Student: The starting design is an antibody Fv against a BON domain-containing protein from Niabella.

Target: MIAFAAFVFALPACKGKSDADIKKDVDTKLATNPDFSGLTSDVKDGAVTITGTVKDDATKTAVDPAVKEVKGVKSVINEATVPPPPPPRLLQQPTA

Starting design: VH: QVQLKESGPGLVAPSQSLSITCTVSGFSLTKYIVNWIRQPPGKGLEWLGMINRYGSTNYNSALKSRLSITKDNSKSQVFLKMNSLQTDDTARYYCARPDPGLKSPRLLAYWGQGTLVTVSA VL: DIQMTQTTSSLSASLGDRVTISCRASHDIGYLLNWYQQKPDGTLKLLIYYAYYLYSGVPSRFSGSGSGTDYSLTISNLEQEDVATYFCQQSYKKLATFGGGTKLEIK

Predicted starting complex, target first:
């Protein structure tokens, strides 16, 4: 009697999170900081693209390390925009 | 000559699904995001969601369970589907696109004319 | 969620007037406040972005002001073509919300 030991060729489980799961966790991470509340994430093959607007350059710079803390993130493409400063108050119009 | 034009069913019965098509010209859906907004009669504007250049979506959380946004890049079409319609889903539905120079996905520089959808028995 | 409030729902003014339309946010939105014009036929266009900056092609008689939670749109030298409903919108959070609108009429 021959014992048949079948090596089931288990497909490697997609051990990593799906891009949808990474997006969910990135969005949760972004929600912990109110300064990131205007940011939108997109995930493709573990690369996270961040778009939207933040108040200042320091906030923009803080995005990358915050997103990189999320498991499954391979890279961060930071496309967040800092709006230009308000114009000088010298634009007050004269009145008759 | 950036143009967006919505095409929808006009009248839909309650509990059924809404399907609206946004046909775009003058730009590629592989490079630009598209937003959906609605306006009930006599009321303000409500953002519904968006689809980015890669096909990823974000939805208004209050409506997320009923919404689906998809697109066909080769046909220059974006599709809005909303399930389980109620009479308060009666609105003018718009698709809109940002200006890339402003780099804000919710800052809507280009709008379609809108299409009225009435939900009534 | 951020609520946007335009307490004046309609406003009547004469040609040549200066009018001011107010918008209040429930939270500080850091100048991420935008203004849209909706003509009577339903056509929408962007007027002002980031509270202060005129979008391309917008007449200079439109201006924006404000900070924090309180913002205003000013139309100087009112013209007939300015008959419209004006909406503020915050773009600070992912869920971009709009004010209820202010309808401007010429008497």
């Amino acid at each position: 009697m021959i014992a048949f030991a079948a090596f089931v060729f288990a497909l490697p489980a997609c051990k990593g999170k799906s891009d949808a799961d990474i997006k969910k966790d990135v969005d949760t991470k972004l929600a912990t900081n109110p300064d990131f509340s205007g940011l939108t994430s997109d995930v493709k093959d573990g690369a996270v693209t961040i778009t939207g607007t933040v108040k200042d350059d320091a906030t923009k710079t803080a995005v990358d390390p915050a997103v990189k803390e999320v498991k499954g993130v391979k890279s961060v493409i930071n496309e967040a925009t800092v709006p230009p400063p308000p114009p000088p108050r010298l634009l007050q119009q004269p009145t008759a | 000559q950036v143009q967006l034009k919505e095409s929808g069913p006009g009248l839909v019965a309650p509990s059924q699904s809404l399907s609206i098509t946004c046909t775009v010209s003058g730009f590629s859906l592989t490079k630009y995001i598209v937003n959906w907004i609605r306006q009930p009669p006599g009321k303000g504007l409500e953002w519904l969601g968006m689809i980015n250049r890669y096909g990823s979506t974000n939805y208004n959380s209050a409506l997320k369970s009923r919404l689906s946004i998809t697109k066909d890049n080769s046909k220059s079409q974006v599709f809005l589907k909303m399930n389980s319609l109620q009479t308060d889903d009666t609105a003018r539905y718009y698709c809109a696109r940002p200006d890339p120079g402003l780099k804000s996905p919710r800052l809507l520089a280009y709008w379609g004319q809108g299409t009225l959808v009435t939900v009534s028995a | 969620d951020i609520q946007m409030t335009q307490t004046t729902s309609s406003l009547s003014a004469s040609l040549g007037d200066r009018v001011t339309i107010s918008c209040r946010a429930s939270h500080d939105i850091g100048y991420l406040l935008n203004w849209y014009q909706q003509k009577p036929d339903g056509t929408l266009k962007l007027l002002i972005y980031y509270a202060y900056y005129l979008y391309s092609g917008v007449p200079s008689r439109f201006s924006g002001s404000g900070s924090g939670t309180d913002y205003s749109l000013t139309i100087s030298n009112l013209e007939q073509e300015d008959v419209a409903t004006y909406f503020c919108q915050q773009s600070y959070k992912k869920l971009a919300t709009f004010g209820g609108g202010t309808k401007l009429e010429i008497k």

How does it sit?

Tutor: The heavy chain (HC) meets the target's strands and nearby loops, with HC Asn52 and Ser56 hydrogen-bonding to Asp42 and HC Arg53 forming a salt bridge with Glu79. The light chain (LC) lays tyrosines along the target's Pro83 to Pro87, while its CDR-L3 reaches Ser37, Gly38 and Lys55. Numbering is sequential along each chain. All structures and binding changes here are computed predictions, not observations.

Student: LC Tyr52, in CDR-L2, rests against target Pro86 and Pro87. Would Y52V be a gain or a loss for binding?

Tutor: A predicted loss. The variant has no reliable pose, so its contacts are unknown. Aromatic rings stack well on prolines, and valine probably cannot cover that surface.

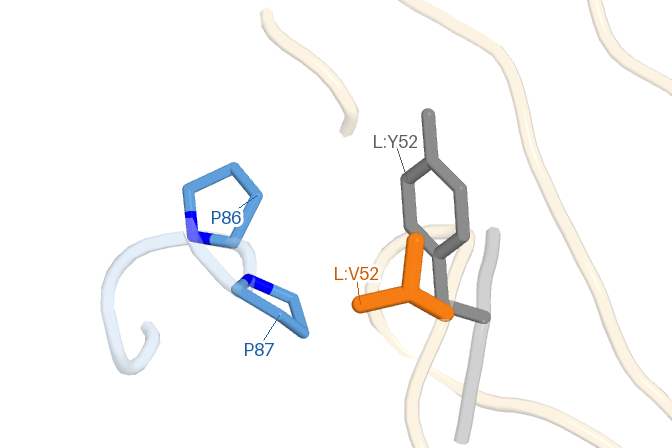
LC Y52V beside target Pro86 and Pro87, with the old side chain gray, the new one orange and target residues blue. Dashes in these pictures mark polar contacts in a single prediction; only those that persist from model to model count as bonds in the text.

Student: HC Arg106, in CDR-H3, hydrogen-bonds to target Thr40 and the Gly38 backbone, while LC Asp28 grazes target Lys55. What does HC R106K/LC D28Y do?

Tutor: Predicted binding weakens, again without a trustworthy pose. Lysine may be unable to reproduce arginine's spread of hydrogen bonds, but either mutation could be responsible.

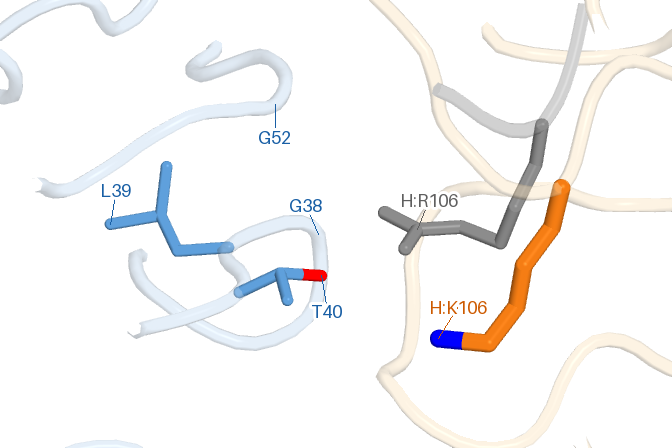
HC R106K with target Gly38, Leu39, Thr40 and Gly52.

Student: HC Pro105 lies against target Gly52. LC Tyr92 touches target Lys55 and shares a backbone hydrogen bond with Gly38. Does HC P105N/LC Y92W hurt?

Tutor: No, it's predicted to be essentially neutral. LC Trp92 covers target Asp35, Val54 and Lys55, but HC Asn105 only brushes the target, and HC Arg106 loses its bond to Thr40. Gains and losses may cancel, so we keep the starting design.

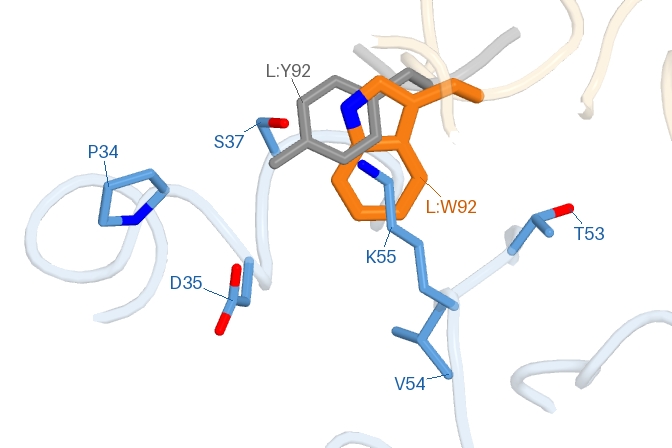
LC Y92W near target Asp35, Val54 and Lys55.

Student: HC Tyr54, in CDR-H2, hardly reaches target Asp42, and LC Gly30, in CDR-L1, hardly reaches target Lys55. Is binding worse or better with HC Y54F/LC G30Y?

Tutor: Much better, by prediction, and this becomes the current lead. HC Phe54 settles against target Asp42 and Thr49. LC Tyr30 lies on Lys55, which LC Tyr92 lets go. A ring can cover lysine's long carbon chain where glycine offers nothing, though the two mutations' shares can't be separated.

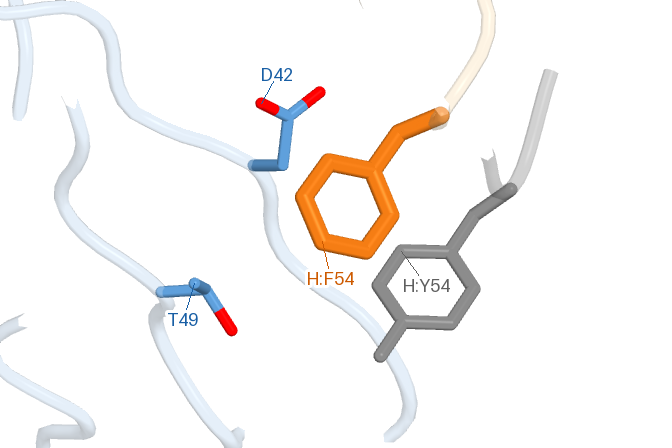
HC Y54F next to target Asp42 and Thr49.

Student: LC Leu32 sits against target Thr53 and Pro83. Would L32F be a gain or a loss?

Tutor: A predicted gain, and it joins the lead. LC Phe32 keeps both contacts and adds target Val54, Thr81 and Val82. HC Arg106 and the LC Tyr92 backbone now hydrogen-bond to Thr53, and Tyr92 also touches Val54. The larger ring seems to fill space between two target loops and settle its neighbors.

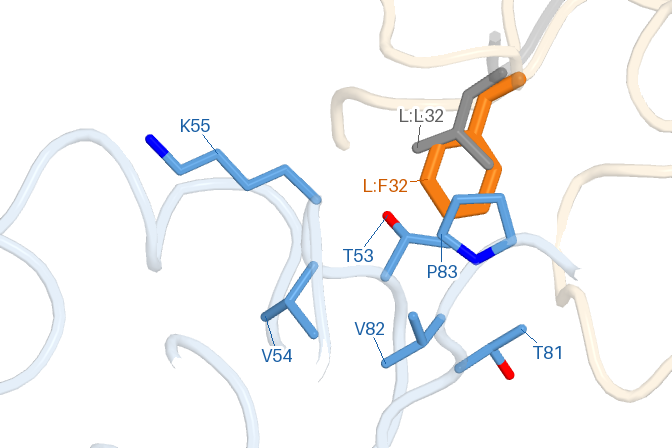
LC L32F among target Thr53, Val54, Thr81, Val82 and Pro83.

Student: HC Leu102 just skims target Thr81, and LC Leu95 has no lasting target contact. What follows from HC L102I/LC L95H?

Tutor: Binding is predicted to strengthen, so both carry forward. Neither new residue touches the target steadily, although HC Lys103 gains packing on Thr81. The contacts don't really explain this; an effect on loop shape is possible.

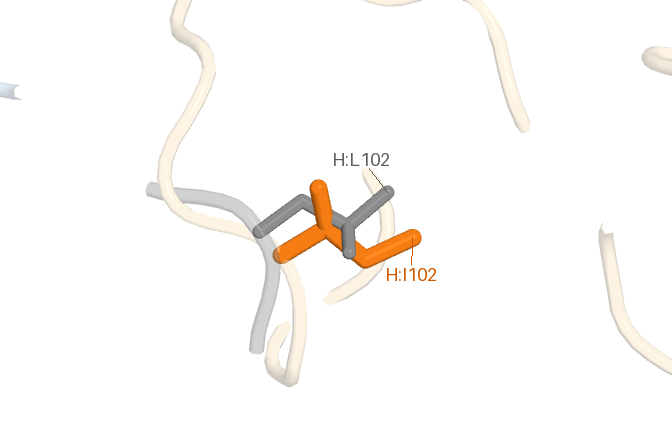
HC L102I, with no target residue near enough to draw.

Student: LC Tyr50 covers target Pro83 and Pro84. LC Tyr92 now touches Val54 and Lys55, with its backbone bonded to Thr53. Before I order LC Y50N/Y92W, does it hurt?

Tutor: Yes, predicted binding suffers, and the lead stands. LC Trp92 keeps those contacts and also leans on Thr53, but LC Asn50 reaches only Pro84, and HC Arg106 loses its bond to Thr53. Removing a ring from the prolines is a plausible cause, though it isn't isolated.

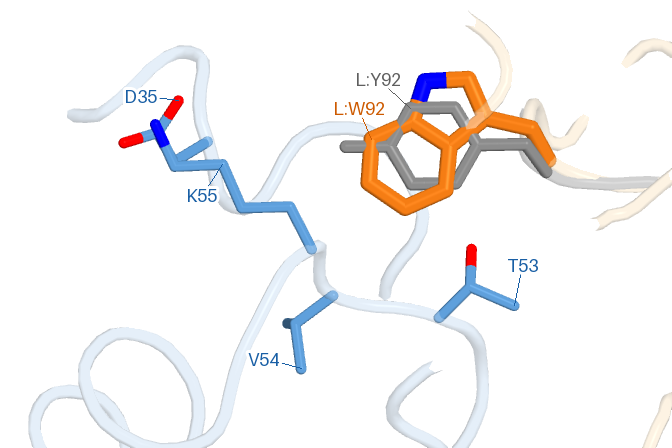
LC Y92W with target Asp35, Thr53, Val54 and Lys55.

Student: HC Ser56 hydrogen-bonds to target Asp42. LC Lys94 lies along target Ser37, Gly38 and Leu39, bonding to the Leu39 backbone. Worse or better with HC S56Y/LC K94N?

Tutor: Worse, in the prediction. HC Tyr56 trades the Asp42 bond for packing on target Lys23 and Thr40. LC Asn94 bonds to the Ser37 and Leu39 backbones but packs only against Gly38, and HC Lys103 stops packing on Thr81. The new contacts apparently don't repay the old.

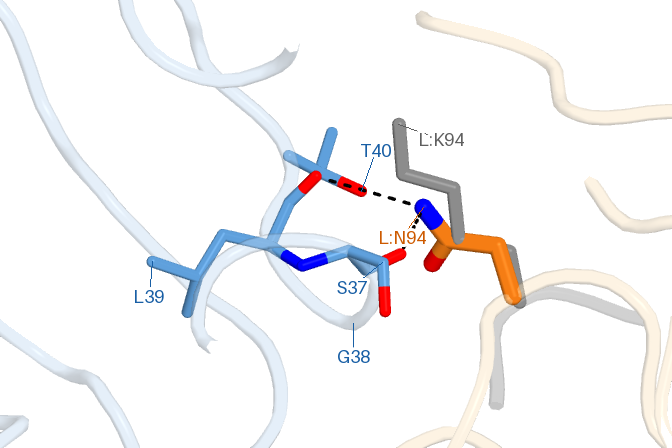
LC K94N beside target Ser37, Gly38, Leu39 and Thr40.

Student: In the current lead, HC Pro105 rests on target Thr53, and LC Tyr92 on Val54 and Lys55. Gain or loss with HC P105R/LC Y92R?

Tutor: A large predicted loss. HC Arg105 finds no steady contact. LC Arg92 hydrogen-bonds to the target's Asp35 and Thr53 backbones but gives up the ring's packing, and HC Arg106 loses its Thr53 bond. Flexible, charged side chains probably substitute poorly for these close-fitting rings.

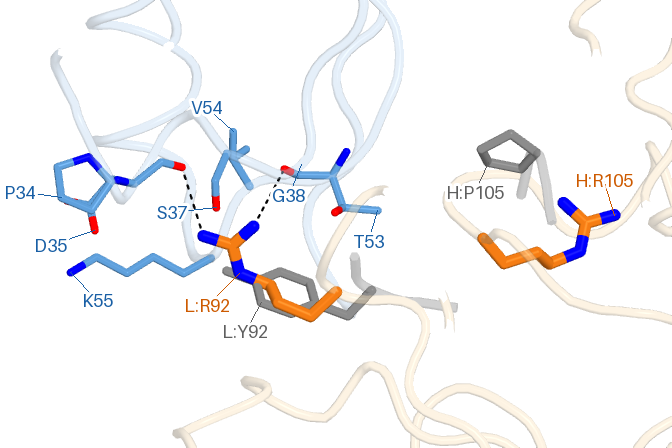
LC Y92R and HC P105R around target Asp35, Thr53, Val54 and Lys55.

Student: Take HC Pro105, on target Thr53, together with LC Lys94, along Ser37 to Leu39. What is the consequence of HC P105T/LC K94M?

Tutor: Binding is expected to weaken. HC Thr105 only grazes target Gly52. LC Met94 touches Gly38 and makes a backbone bond with Ser37 but loses Leu39, and LC Tyr92 leaves Val54. Methionine has lysine's length without its amine, which may matter, as may the proline's lost rigidity.

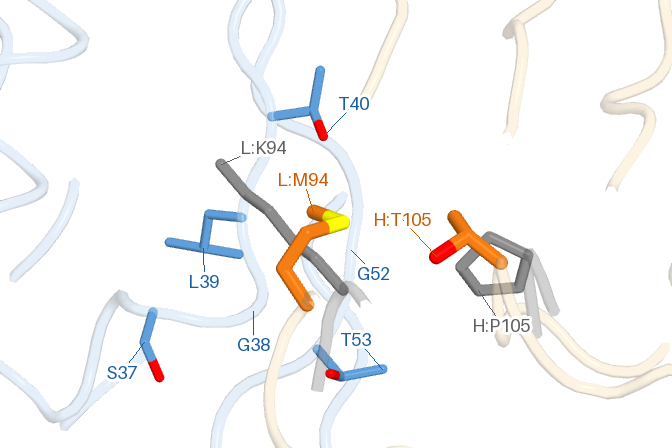
LC K94M and HC P105T near target Ser37, Gly38, Leu39, Gly52 and Thr53.

Student: LC Phe32 contacts target Thr53, Val54, Thr81 and Pro83. Does F32Y hurt?

Tutor: No, it's computed to be about neutral, so phenylalanine stays. LC Tyr32 keeps most of the packing and hydrogen-bonds to the Val54 and Thr81 backbones. Those bonds may only offset the cost of taking a hydroxyl out of water.

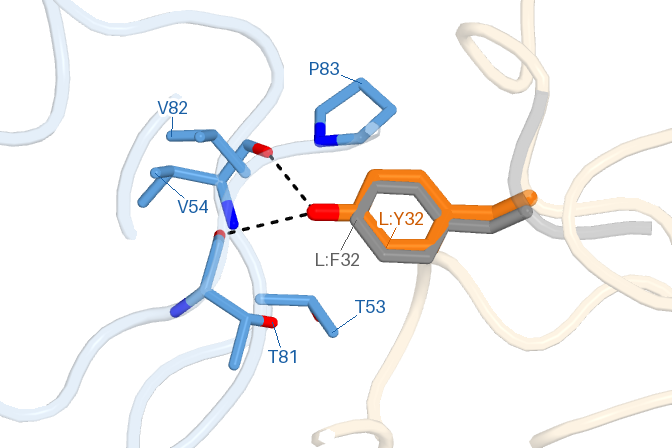
LC F32Y with target Thr53, Val54, Thr81 and Pro83.

Student: Back to LC Tyr52, on target Pro86 and Pro87. Is binding worse or better with Y52F?

Tutor: Neither; the prediction hardly moves, and the lead is unchanged. LC Phe52 covers both prolines, though HC Lys103 loses packing on Thr81. Set beside the valine variant, this suggests the ring matters and the hydroxyl is dispensable.

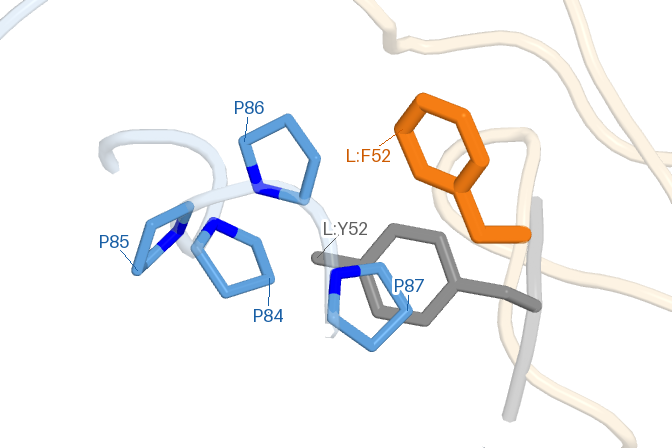
LC Y52F along target Pro84 to Pro87.

Student: HC Phe54 touches target Asp42 and Thr49, and LC Phe32 spans Thr53, Val54, Thr81 and Pro83. Would HC F54Y/LC F32L be a gain or a loss?

Tutor: A predicted loss. HC Tyr54 keeps both contacts, but LC Leu32 holds only Thr53 and Pro83. HC Arg106 and LC Tyr92 lose their Thr53 bonds and Tyr92 leaves Val54, despite new bonds to target Gly38 and Ser37. This mirrors LC L32F, making the leucine the likelier cause.

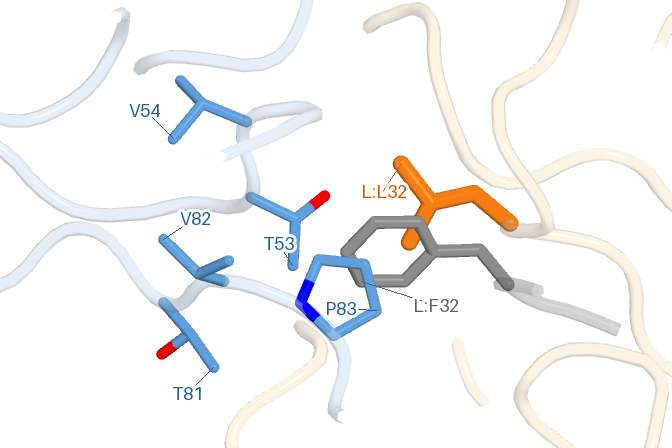
LC F32L among target Thr53, Val54, Thr81, Val82 and Pro83.

Student: HC Ser56 bonds to target Asp42, and LC Tyr92 lies against Val54 and Lys55. What does HC S56R/LC Y92I do to binding?

Tutor: It weakens in the prediction. HC Arg56 forms a salt bridge with Asp42 but brings its positive charge close to target Lys23. HC Asn52 loses its Asp42 bond, HC Lys103 its Thr81 packing, and LC Ile92 misses Val54. The salt bridge seems too little to cover these costs.

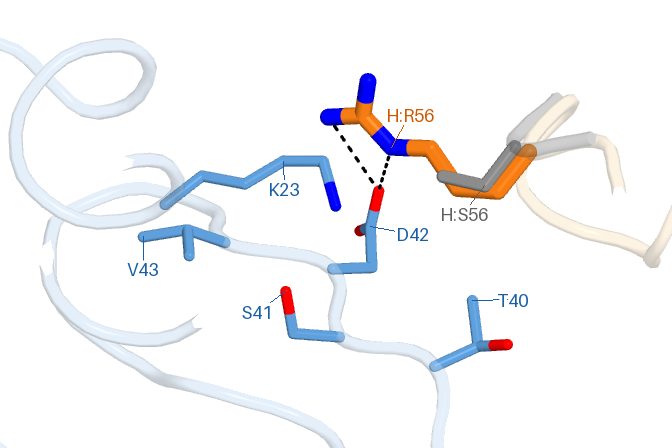
HC S56R near target Lys23, Thr40 and Asp42.

Student: Starting from HC Ser56 on target Asp42 and LC Lys94 along Ser37 to Leu39, does HC S56K/LC K94I hurt?

Tutor: Yes, predicted binding suffers badly. HC Lys56 touches Asp42 without a hydrogen bond, LC Ile94 keeps only Gly38, and HC Lys103 again loses packing on Thr81. Both positions give up a hydrogen bond, and either or both could drive the drop.

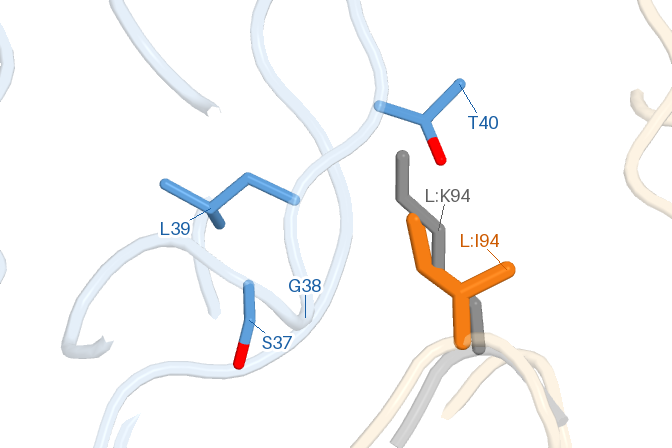
LC K94I beside target Ser37, Gly38, Leu39 and Thr40.

Student: Which design comes out best overall?

Tutor: The one carrying HC Y54F/L102I and LC G30Y/L32F/L95H. It is predicted to bind far better than the start, with a confidently modelled interface.

Final design: VH: QVQLKESGPGLVAPSQSLSITCTVSGFSLTKYIVNWIRQPPGKGLEWLGMINRFGSTNYNSALKSRLSITKDNSKSQVFLKMNSLQTDDTARYYCARPDPGIKSPRLLAYWGQGTLVTVSA VL: DIQMTQTTSSLSASLGDRVTISCRASHDIYYFLNWYQQKPDGTLKLLIYYAYYLYSGVPSRFSGSGSGTDYSLTISNLEQEDVATYFCQQSYKKHATFGGGTKLEIK

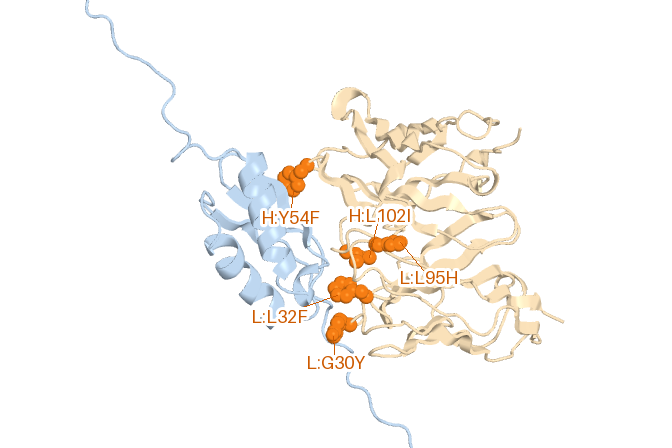
The whole final complex, with the target pale blue, the binder pale orange and side chains that differ from the start as orange spheres.

Student: So what does this target want from a binder?

Tutor: The predictions favor aromatic rings. The clearest cases are LC 32, between the target's Thr53 and Pro83 loops, and LC 52, on Pro86 and Pro87; phenylalanine or tyrosine serves at either. Evidence from paired mutations also supports rings at LC 50 on the prolines, LC 30 and 92 by Lys55, and HC 54 over Asp42 and Thr49.

Around these, the favored design keeps HC Asn52 and a small, polar Ser56 at Asp42, HC Arg53 at Glu79, HC Pro105 and Arg106 at Thr53, and LC Lys94 at the Leu39 backbone. The predictions argue against shrinking the rings and, less directly, against bulky or positive residues at HC 56, arginines at HC 105 and LC 92, and hydrophobic replacements for LC Lys94.